Editing a minibinder against a bacterial uroporphyrinogen decarboxylase domain protein

The target was a bacterial uroporphyrinogen decarboxylase (URO-D) domain-containing protein.

Target sequence: MTGKERIRATFNREKVDRNPFWKGNPTHEVEVTLCEHFGIPTGDSVALSEQLGDDFVWLPAGGFWKHPEGKGMFSDIFGKRETLSEGGTYADITLENVDALPWPDPAYIDVDGYIRFIQKANDKGFAVFGGMWSPFFHLVADFFGMEDYFIKMYTEPELVEAVTHKFVDFYLETNRRIFEGCQGKDVLYGFFFGNDFGSQLDTLISPQLFRKFVLPSFKNLVQLAKSYDLKVMLHSCGAISKVIPDLIETGMDALHPLQAKAQGMSAEELVQYKDDIIFVGGVDTQVLLPNGSPEDIIEEVERLKGIFGDGFVISPSHEALQSDVPLENIFALQKAATE

Starting binder sequence: MDDFFDDDDDDDDEERERRLVKVLARIIKRLYRVAEELQDDGDDDEQIRALMRQIRHLYRQFRRMAERYGLDEFDDDDVRDLDDIRDIVNEYLR

Here is the predicted structure of the unmutated complex.
């Protein structure tokens, strides 16, 4: 089986030769060390994925934002001092002034360049997860400041919705252009995007506020991708168990990274959803990978496979592999997953 | 540039959670003031109850995080004020 075939079988709940593997996203320092170890040019993340036996690759589209002046997507929003409060946020903005802000033009996403980029990984037999990362919850929190964001949900709900829709509309349109460009080409398997909805101990907002202010926009992004026959994987660190049923109802396919130390997020607690979602992650990055033995890692991989079954992609339980993880333990993880 | 930006290599989870604890304490106090204003205005009881449920949610998170990550970083008066808000909110929602 190719990685693409293995991922498709897993996500479609068909017979697979083994659970798929993804190494996660190494920090730059870890990537350099791994590339030196294998004799690969630094920055060739696809070649590194080949060496480590990844079944999917994450290739986000954000690097294909091509502003004529070289500006970042939201640099005119977050860089404008005359519109910011004393705290450097938009805590004092009024609803009437939201539309007048210099919101980015979705036309600056280089769709053709992105498709050529992901085609190379697809031709090597990887499943590609991509699209625009679309972190609208974090962007709205940064826009107002977290404190004012939570207060305004009650005091100025229409303002919160208006700002949310500005960020979400940008990601809906950039993703639509990408997904339409990919349509019929079989180069993009899924949409992978991230919003951290929880702290270590609970959701950041109550499930009621989540359903009002976050879930409709989340569903719109999910349903856009589903309308192009893409799988949808959510990255959300933290204690999100209270909202997993709501997330499932949107039609999302997979949850990453399964941060086991977060409240309510152990494999034993998550397995109740095994018929509804694909689990991606679970291998503890905070204690096990930095400090465990190779034998401890093998045991944990086998334990997680025993709990989650076939609907599980073996991966670190965080978006980043950090430099505190010995190379020996990265290789132990890879061997445990692929051999 | 990749928008996968919730990871700072030198920030560990404990430092992020400590910052969040302080933010939560401020949010609880400010939401409670909003609840008092809504009560003084005679606004809809269902709206006030929804706000009280959010304050209760945030207080439960705040308390567990402070106990794990450092309740001693807060003034005794601050902790007492938040505990008073908890008691008022719990009575309202009873």
């Amino acid at each position: 089986m190719t990685g693409k075939e293995r991922i498709r079988a897993t996500f479609n709940r068909e017979k697979v030769d083994r659970n798929p593997f993804w190494k996660g996203n190494p920090t730059h320092e870890v990537e350099v060390t791994l590339c030196e170890h294998f004799g690969i040019p630094t920055g060739d993340s696809v070649a590194l994925s080949e060496q480590l036996g990844d079944d999917f690759v994450w290739l986000p589209a954000g690097g294909f934002w091509k502003h004529p002046e070289g500006k970042g997507m939201f640099s005119d929003i977050f860089g404008k001092r005359e519109t910011l409060s004393e705290g450097g946020t938009y805590a004092d903005i009024t609803l009437e002034n939201v539309d007048a802000l210099p919101w980015p033009d979705p036309a600056y996403i280089d769709v053709d360049g992105y498709i050529r980029f992901i085609q190379k990984a697809n031709d090597k037999g990887f499943a590609v997860f991509g699209g625009m990362w679309s972190p609208f919850f974090h962007l709205v929190a940064d826009f107002f400041g977290m404190e004012d964001y939570f207060i305004k949900m009650y005091t100025e709900p229409e303002l919160v919705e208006a700002v949310t829709h500005k960020f979400v509309d940008f990601y809906l349109e950039t993703n639509r252009r990408i997904f339409e460009g990919c349509q019929g080409k079989d180069v993009l398997y899924g949409f992978f995007f991230g919003n951290d909805f929880g702290s270590q101990l609970d959701t950041l907002i109550s499930p009621q506020l989540f359903r009002k202010f976050v879930l409709p926009s989340f569903k719109n992004l999910v349903q856009l991708a589903k309308s192009y026959d893409l799988k949808v994987m959510l990255h959300s660190c933290g204690a999100i168990s209270k909202v997993i049923p709501d997330l499932i109802e949107t039609g999302m396919d997979a949850l990453h990274p399964l941060q086991a130390k977060a409240q309510g997020m152990s494999a034993e607690e998550l397995v109740q959803y095994k018929d509804d979602i694909i689990f991606v992650g679970g291998v503890d990055t905070q204690v096990l990978l930095p400090n465990g033995s190779p034998e401890d890692i093998i045991e944990e991989v086998e334990r997680l496979k025993g709990i989650f079954g076939d609907g599980f992609v073996i991966s670190p339980s965080h978006e980043a592999l950090q430099s505190d993880v010995p190379l020996e333990n990265i290789f132990a993880l890879q061997k445990a997953a692929t051999e | 540039m990749d928008d996968f930006f919730d990871d700072d290599d030198d920030d560990d989870d404990e430092e992020r959670e400590r910052r969040l604890v302080k933010v939560l304490a401020r949010i609880i106090k400010r939401l409670y003031r909003v609840a008092e204003e809504l009560q003084d205005d005679g606004d809809d009881d269902e709206q006030i109850r929804a706000l009280m449920r959010q304050i209760r949610h945030l207080y439960r998170q705040f308390r567990r995080m402070a106990e794990r990550y450092g309740l001693d970083e807060f003034d005794d008066d601050d902790v007492r004020d938040l505990d008073d808000i908890r008691d008022i909110v719990n009575e309202y929602l009873r």

All structures and changes in binding below were predicted by computation, and none was measured.

1. For the binder carrying glycine in place of Gln54, the predicted association with the target was favored over the starting design. On the binder's second helix, the glutamine had rested against target Tyr154 and Leu209 and hydrogen-bonded to Ser206, whereas glycine only grazed Tyr154. These lost contacts did not explain the gain. The variant became the incumbent.

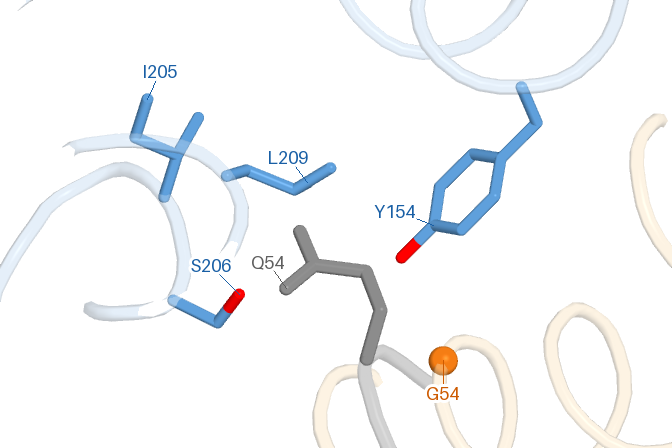
Glycine in place of Gln54, with the old side chain gray, the new residue orange and target Tyr154, Ile205, Ser206 and Leu209 blue. The close-ups each come from a single predicted structure, whose polar contacts are dashed; only those that persist from model to model count as bonds in the text.

2. Glutamine in place of Asp10, histidine in place of Asp13 and tyrosine in place of Arg26 seemed to diminish predicted affinity. Gln10, in the binder's N-terminal loop, made only faint contact. On the first helix, position 13 lost its hydrogen bond to target Gln286. Tyr26 still lay against target Glu147 but could not pair with its charge, and binder Arg30 also lost its salt bridge there. These polar losses probably mattered, though no edit was isolated.

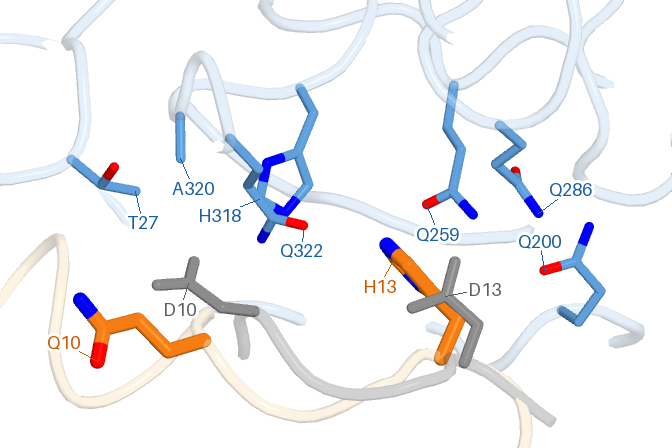
Glutamine in place of Asp10 and histidine in place of Asp13, with target residues including Thr27, Gln286, His318 and Gln322.

3. With phenylalanine in place of Asp2, the modelled interaction roughly kept the strength of the incumbent. This loop position had lacked a steady partner, and the ring merely brushed target Ser45, apparently burying too little surface to matter. Asp2 stayed.

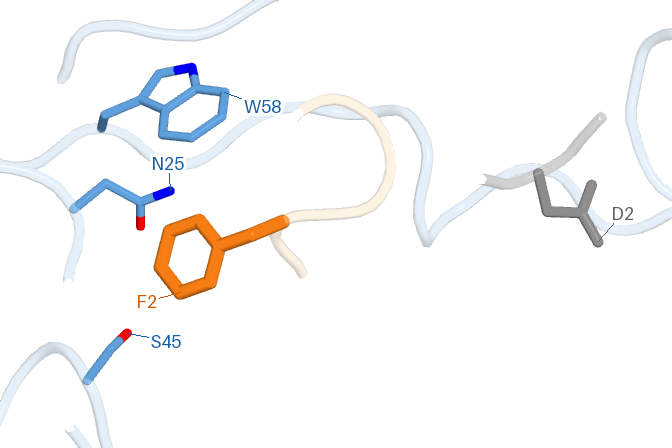
Phenylalanine in place of Asp2, with the old binder laid onto the new pose near target Asn25, Ser45 and Trp58.

4. This trial put phenylalanine in place of Asp6, tyrosine in place of Leu20 and phenylalanine in place of Met65. Relative to the incumbent, predicted affinity was raised. Tyr20, on the first helix, kept the leucine's contacts with target Met146 and Leu204 and also reached Ser199. Phe65 lay against target Leu201 as methionine had, and Phe6 in the loop hardly met the target. Binder His57 and Arg64 also gained contacts with target Thr203 and Leu201, respectively. The larger ring at 20 plausibly filled its site better, but the credit belonged to the set, and all three edits were carried forward.

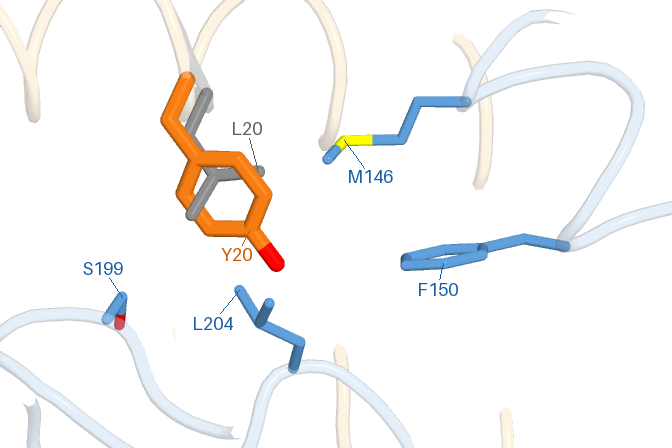
Tyrosine in place of Leu20, among target Met146, Phe150, Ser199 and Leu204.

5. Predicted binding with threonine in place of Gln61 was essentially preserved. The glutamine, on the second helix, had touched target Asp202 and hydrogen-bonded to Ser199 and the Thr203 backbone. The shorter threonine gave these up and leaned on target Leu201, so either the bonds were worth little or the new packing offset them. Gln61 stayed.

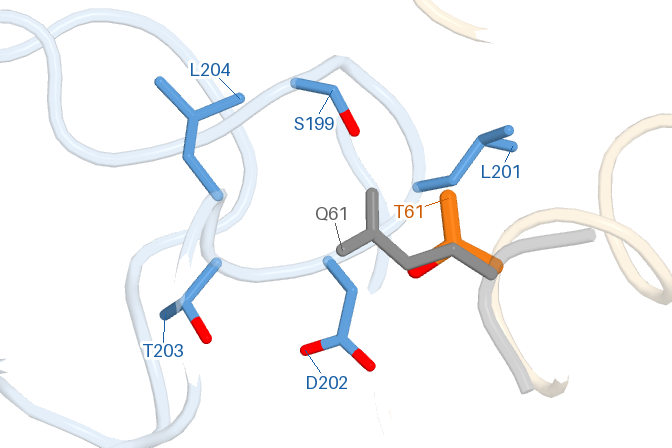
Threonine in place of Gln61, near target Ser199, Leu201, Asp202 and Thr203.

6. Next came lysine in place of Asp9 and tyrosine in place of Leu58. The pair helped predicted binding. Loop position 9 grazed target Gln322 both before and after. On the second helix, Leu58 had scarcely reached target Leu204, while Tyr58 settled against target Phe150. Binder Tyr20 gained a hydrogen bond to the target's Leu204 backbone, although binder His57 lost some contact with target Thr203. The new aromatic packing was a plausible cause, but it was not tested alone. Both edits entered the incumbent.

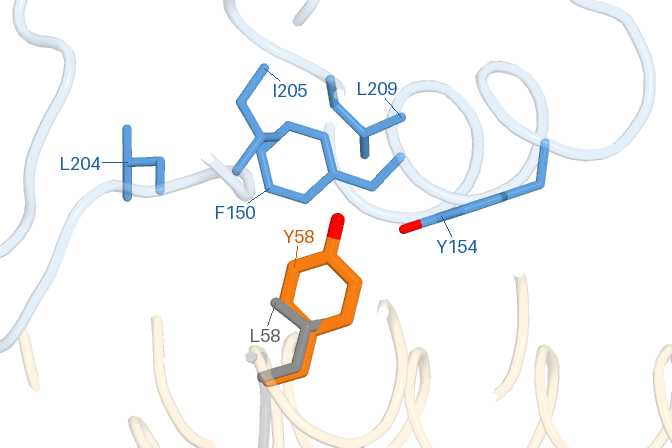
Tyrosine in place of Leu58, with target Phe150, Tyr154, Leu204, Ile205 and Leu209.

7. For the binder carrying glutamate in place of Arg26, lysine in place of Arg30 and lysine in place of Tyr58, predicted association was strongly disfavored relative to the incumbent. Glu26 replaced a salt bridge with a like charge beside target Glu147. Lys30 still paired with target Glu147 but no longer with Asp148. Lys58 traded packing against target Phe150 for a hydrogen bond to the Leu204 backbone, and the binder shifted. Poorer charge matching and the missing ring may both have contributed.

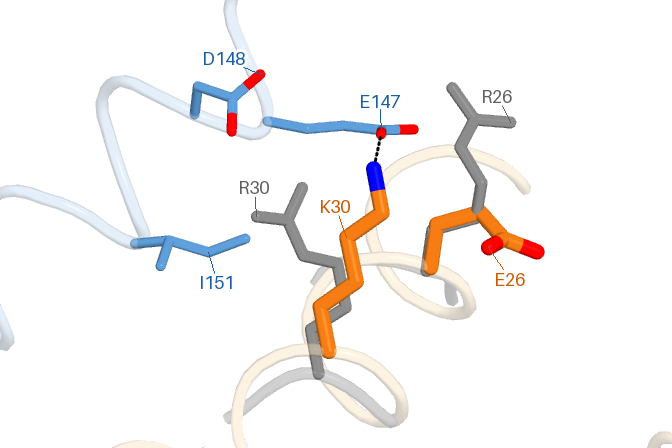
Lysine in place of Arg30 and glutamate in place of Arg26, with target Glu147, Asp148 and Ile151.

8. Glutamate in place of Asp2 seemed to leave predicted affinity intact. The aspartate had only skimmed target Met73 and the longer acid found no regular partner, so little was at stake. The edit was not kept.

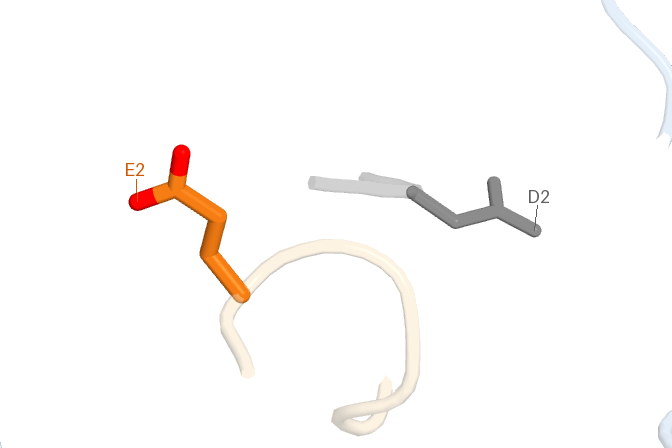
Glutamate in place of Asp2, with the old binder laid onto the new pose and no target residue close enough to draw.

9. With tyrosine in place of Phe4, tryptophan in place of Glu17 and tyrosine in place of Arg68, the modelled interaction lost strength against the incumbent. In the loop, Tyr4 kept target Pro135 but exchanged Trp133 for Arg81 and Leu139. On the first helix, Trp17 kept target Ser199 but lost the packing and backbone hydrogen bond at Gln200. On the second, Tyr68 lost the arginine's hold on target Leu201 and the Lys261 backbone. The binder moved, and its Asp13 lost the bond to target Gln286. The rings probably could not replace those long polar side chains, though the blame could not be divided.

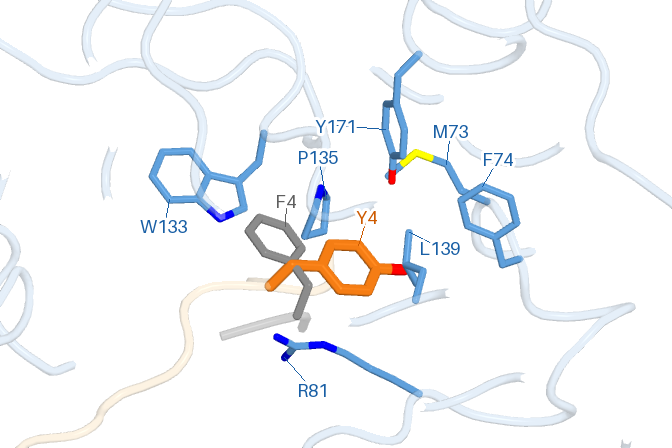
Tyrosine in place of Phe4, with target residues including Arg81, Trp133, Pro135 and Leu139.

10. The edit here was phenylalanine in place of Leu51. Relative to the incumbent, computed affinity was lowered. The leucine, on the second helix, had rested on target Tyr154, and the ring kept that contact and added Thr155. Nothing in these contacts accounted for the decline, and Leu51 stayed.

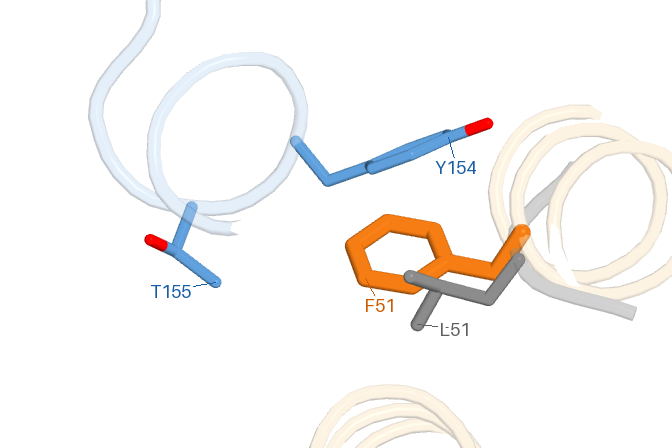
Phenylalanine in place of Leu51, beside target Tyr154 and Thr155.

11. Predicted binding with lysine in place of Asp2 was about preserved. The faint contact with target Met73 vanished and the lysine found no lasting partner, which probably explained why reversing the charge mattered so little. Binder Phe5 and His57 gained contacts without evident benefit, and the incumbent stood.

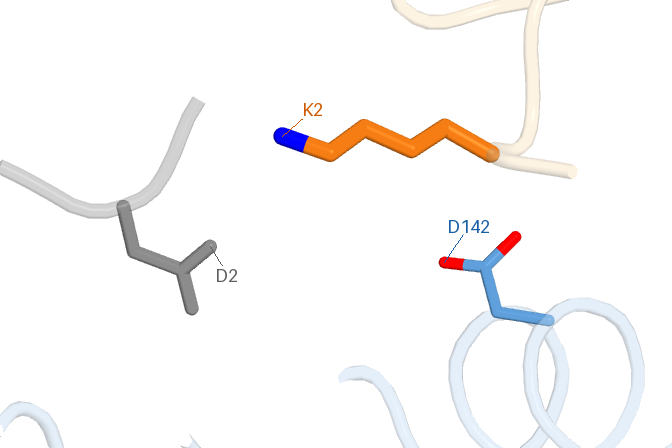
Lysine in place of Asp2, with the old binder laid onto the new pose near target Asp142.

12. Then came glutamine in place of Tyr20. It hurt predicted binding severely. The tyrosine had nestled against target Met146, Ser199 and Leu204 and hydrogen-bonded to the Leu204 backbone, while glutamine kept only a glancing contact with Ser199. This lone edit suggested that the largely hydrophobic site needed bulk that a flexible amide could not supply.

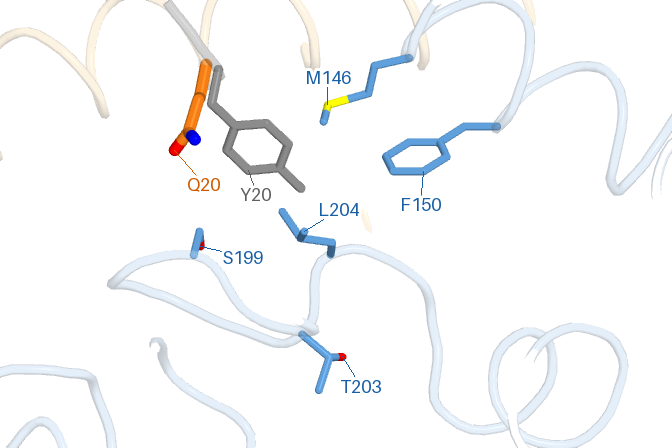
Glutamine in place of Tyr20, among target Met146, Phe150, Ser199, Thr203 and Leu204.

13. For the binder carrying serine in place of Asp2, glutamate in place of Asp13 and valine in place of Arg30, predicted association was disfavored relative to the incumbent. The pose changed, with Ser2 making only marginal contacts. Glu13 hydrogen-bonded to target Gln200 instead of Gln286. Val30 kept the packing against target Ile151 but lost the salt bridges to Glu147 and Asp148. The missing positive charge was a likely cause, although the change at 13 could not be excluded.

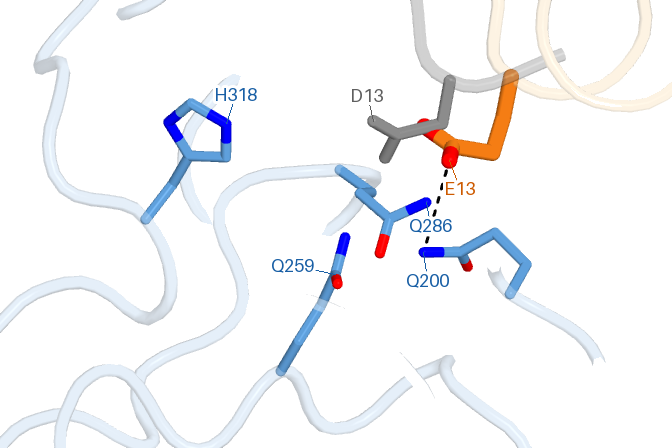
Glutamate in place of Asp13, with target Gln200, Gln259, Gln286 and His318.

14. Glutamate in place of Asp2, aspartate in place of Phe4 and arginine in place of Gln61 seemed to leave predicted affinity intact. Neither new acid engaged the target, so the ring's contacts with target Trp133 and Pro135 were lost. Arg61 added a salt bridge to target Asp202 and hydrogen bonds to Thr203 and the Ile205 backbone. As the binder shifted, its Tyr58 and Phe65 gained packing while its Tyr20 lost some. Gains and losses may have cancelled, and none of the edits was kept.

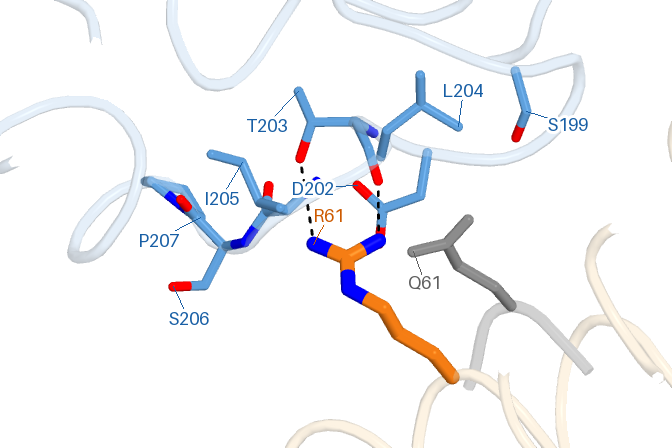
Arginine in place of Gln61, with target residues including Asp202, Thr203 and Ile205.

15. With proline in place of Glu17, the modelled interaction lost a great deal of strength against the incumbent. The contacts with target Ser199 and Gln200 disappeared, and the binder moved. Its Asp13 and Tyr20 lost their hydrogen bonds to target Gln286 and Leu204, respectively. Proline lacks the backbone amide hydrogen that a helix relies on, so it may have distorted the first helix and displaced these neighbours.

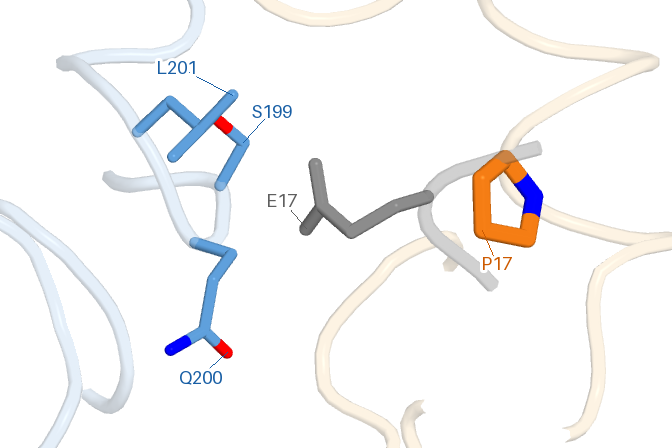
Proline in place of Glu17, near target Ser199, Gln200 and Leu201.

16. This trial put phenylalanine in place of His57. Relative to the incumbent, predicted affinity was raised. On the second helix, the histidine had lain against target Ile205 and Ser206 and hydrogen-bonded to the Thr203 backbone. Phenylalanine lost the bond, kept the packing and extended it to target Asp202. A nonpolar ring costs less to strip of water, which may have outweighed the bond. The edit was carried forward.

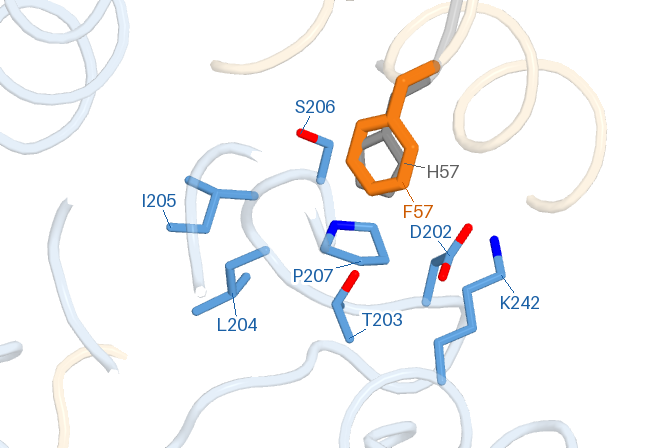
Phenylalanine in place of His57, with target residues including Asp202, Thr203, Ile205 and Ser206.

17. Predicted binding with asparagine in place of Gln61 was roughly preserved. The shorter amide kept the hydrogen bond to the target's Thr203 backbone but no longer lay against Asp202, and the pose altered. Like the threonine result, this suggested a tolerant position. Gln61 stayed.

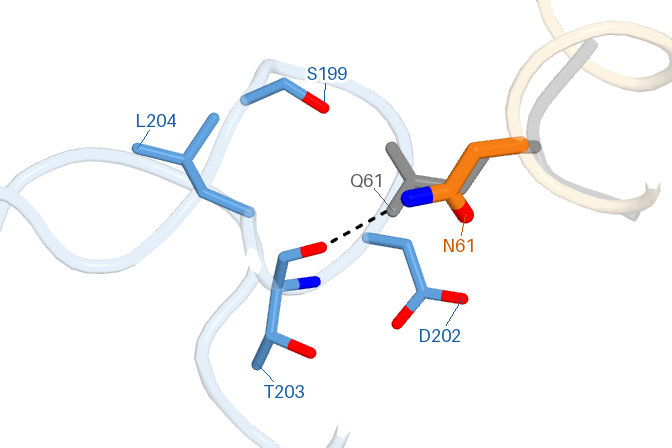
Asparagine in place of Gln61, near target Ser199, Asp202, Thr203 and Leu204.

The best design overall was the incumbent from trial 16, which carried Phe6, Lys9, Tyr20, Gly54, Phe57, Tyr58 and Phe65. It was predicted to bind far better than the start, and its interface was modelled with confidence.

Final binder sequence: MDDFFFDDKDDDDEERERRYVKVLARIIKRLYRVAEELQDDGDDDEQIRALMRGIRFYYRQFRRFAERYGLDEFDDDDVRDLDDIRDIVNEYLR

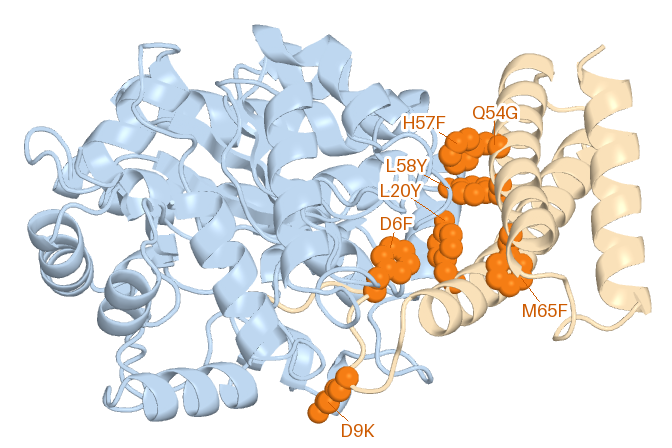
The final complex, with the target pale blue, the binder pale orange and the side chains that differ from the start as orange spheres.

The predictions favored aromatic side chains against target Met146, Phe150 and the loop from Ser199 to Ser206. Single edits supported binder Tyr20 over glutamine and Phe57 over histidine, whereas Tyr58 and Phe65 arrived only alongside other edits. The details varied between models: in the final one, the hydrogen bond to the target's Leu204 backbone came from binder Tyr58 rather than Tyr20, and Tyr58 had left target Phe150. Bulk was not favored everywhere, since glycine outdid glutamine at binder position 54 and leucine outdid phenylalanine at 51.

Around that core, the favored designs kept binder Arg26 and Arg30 facing the target's acidic Glu147 and Asp148, binder Asp13 bonded to target Gln286, and binder Glu17 bonded to the target's Gln200 backbone, though most of this evidence came from combined edits. Binder positions 2 and 61 tolerated change without gain. The predictions argued most strongly against proline at 17, a flexible polar side chain at 20, and weakening the positive pair while also removing the ring at 58.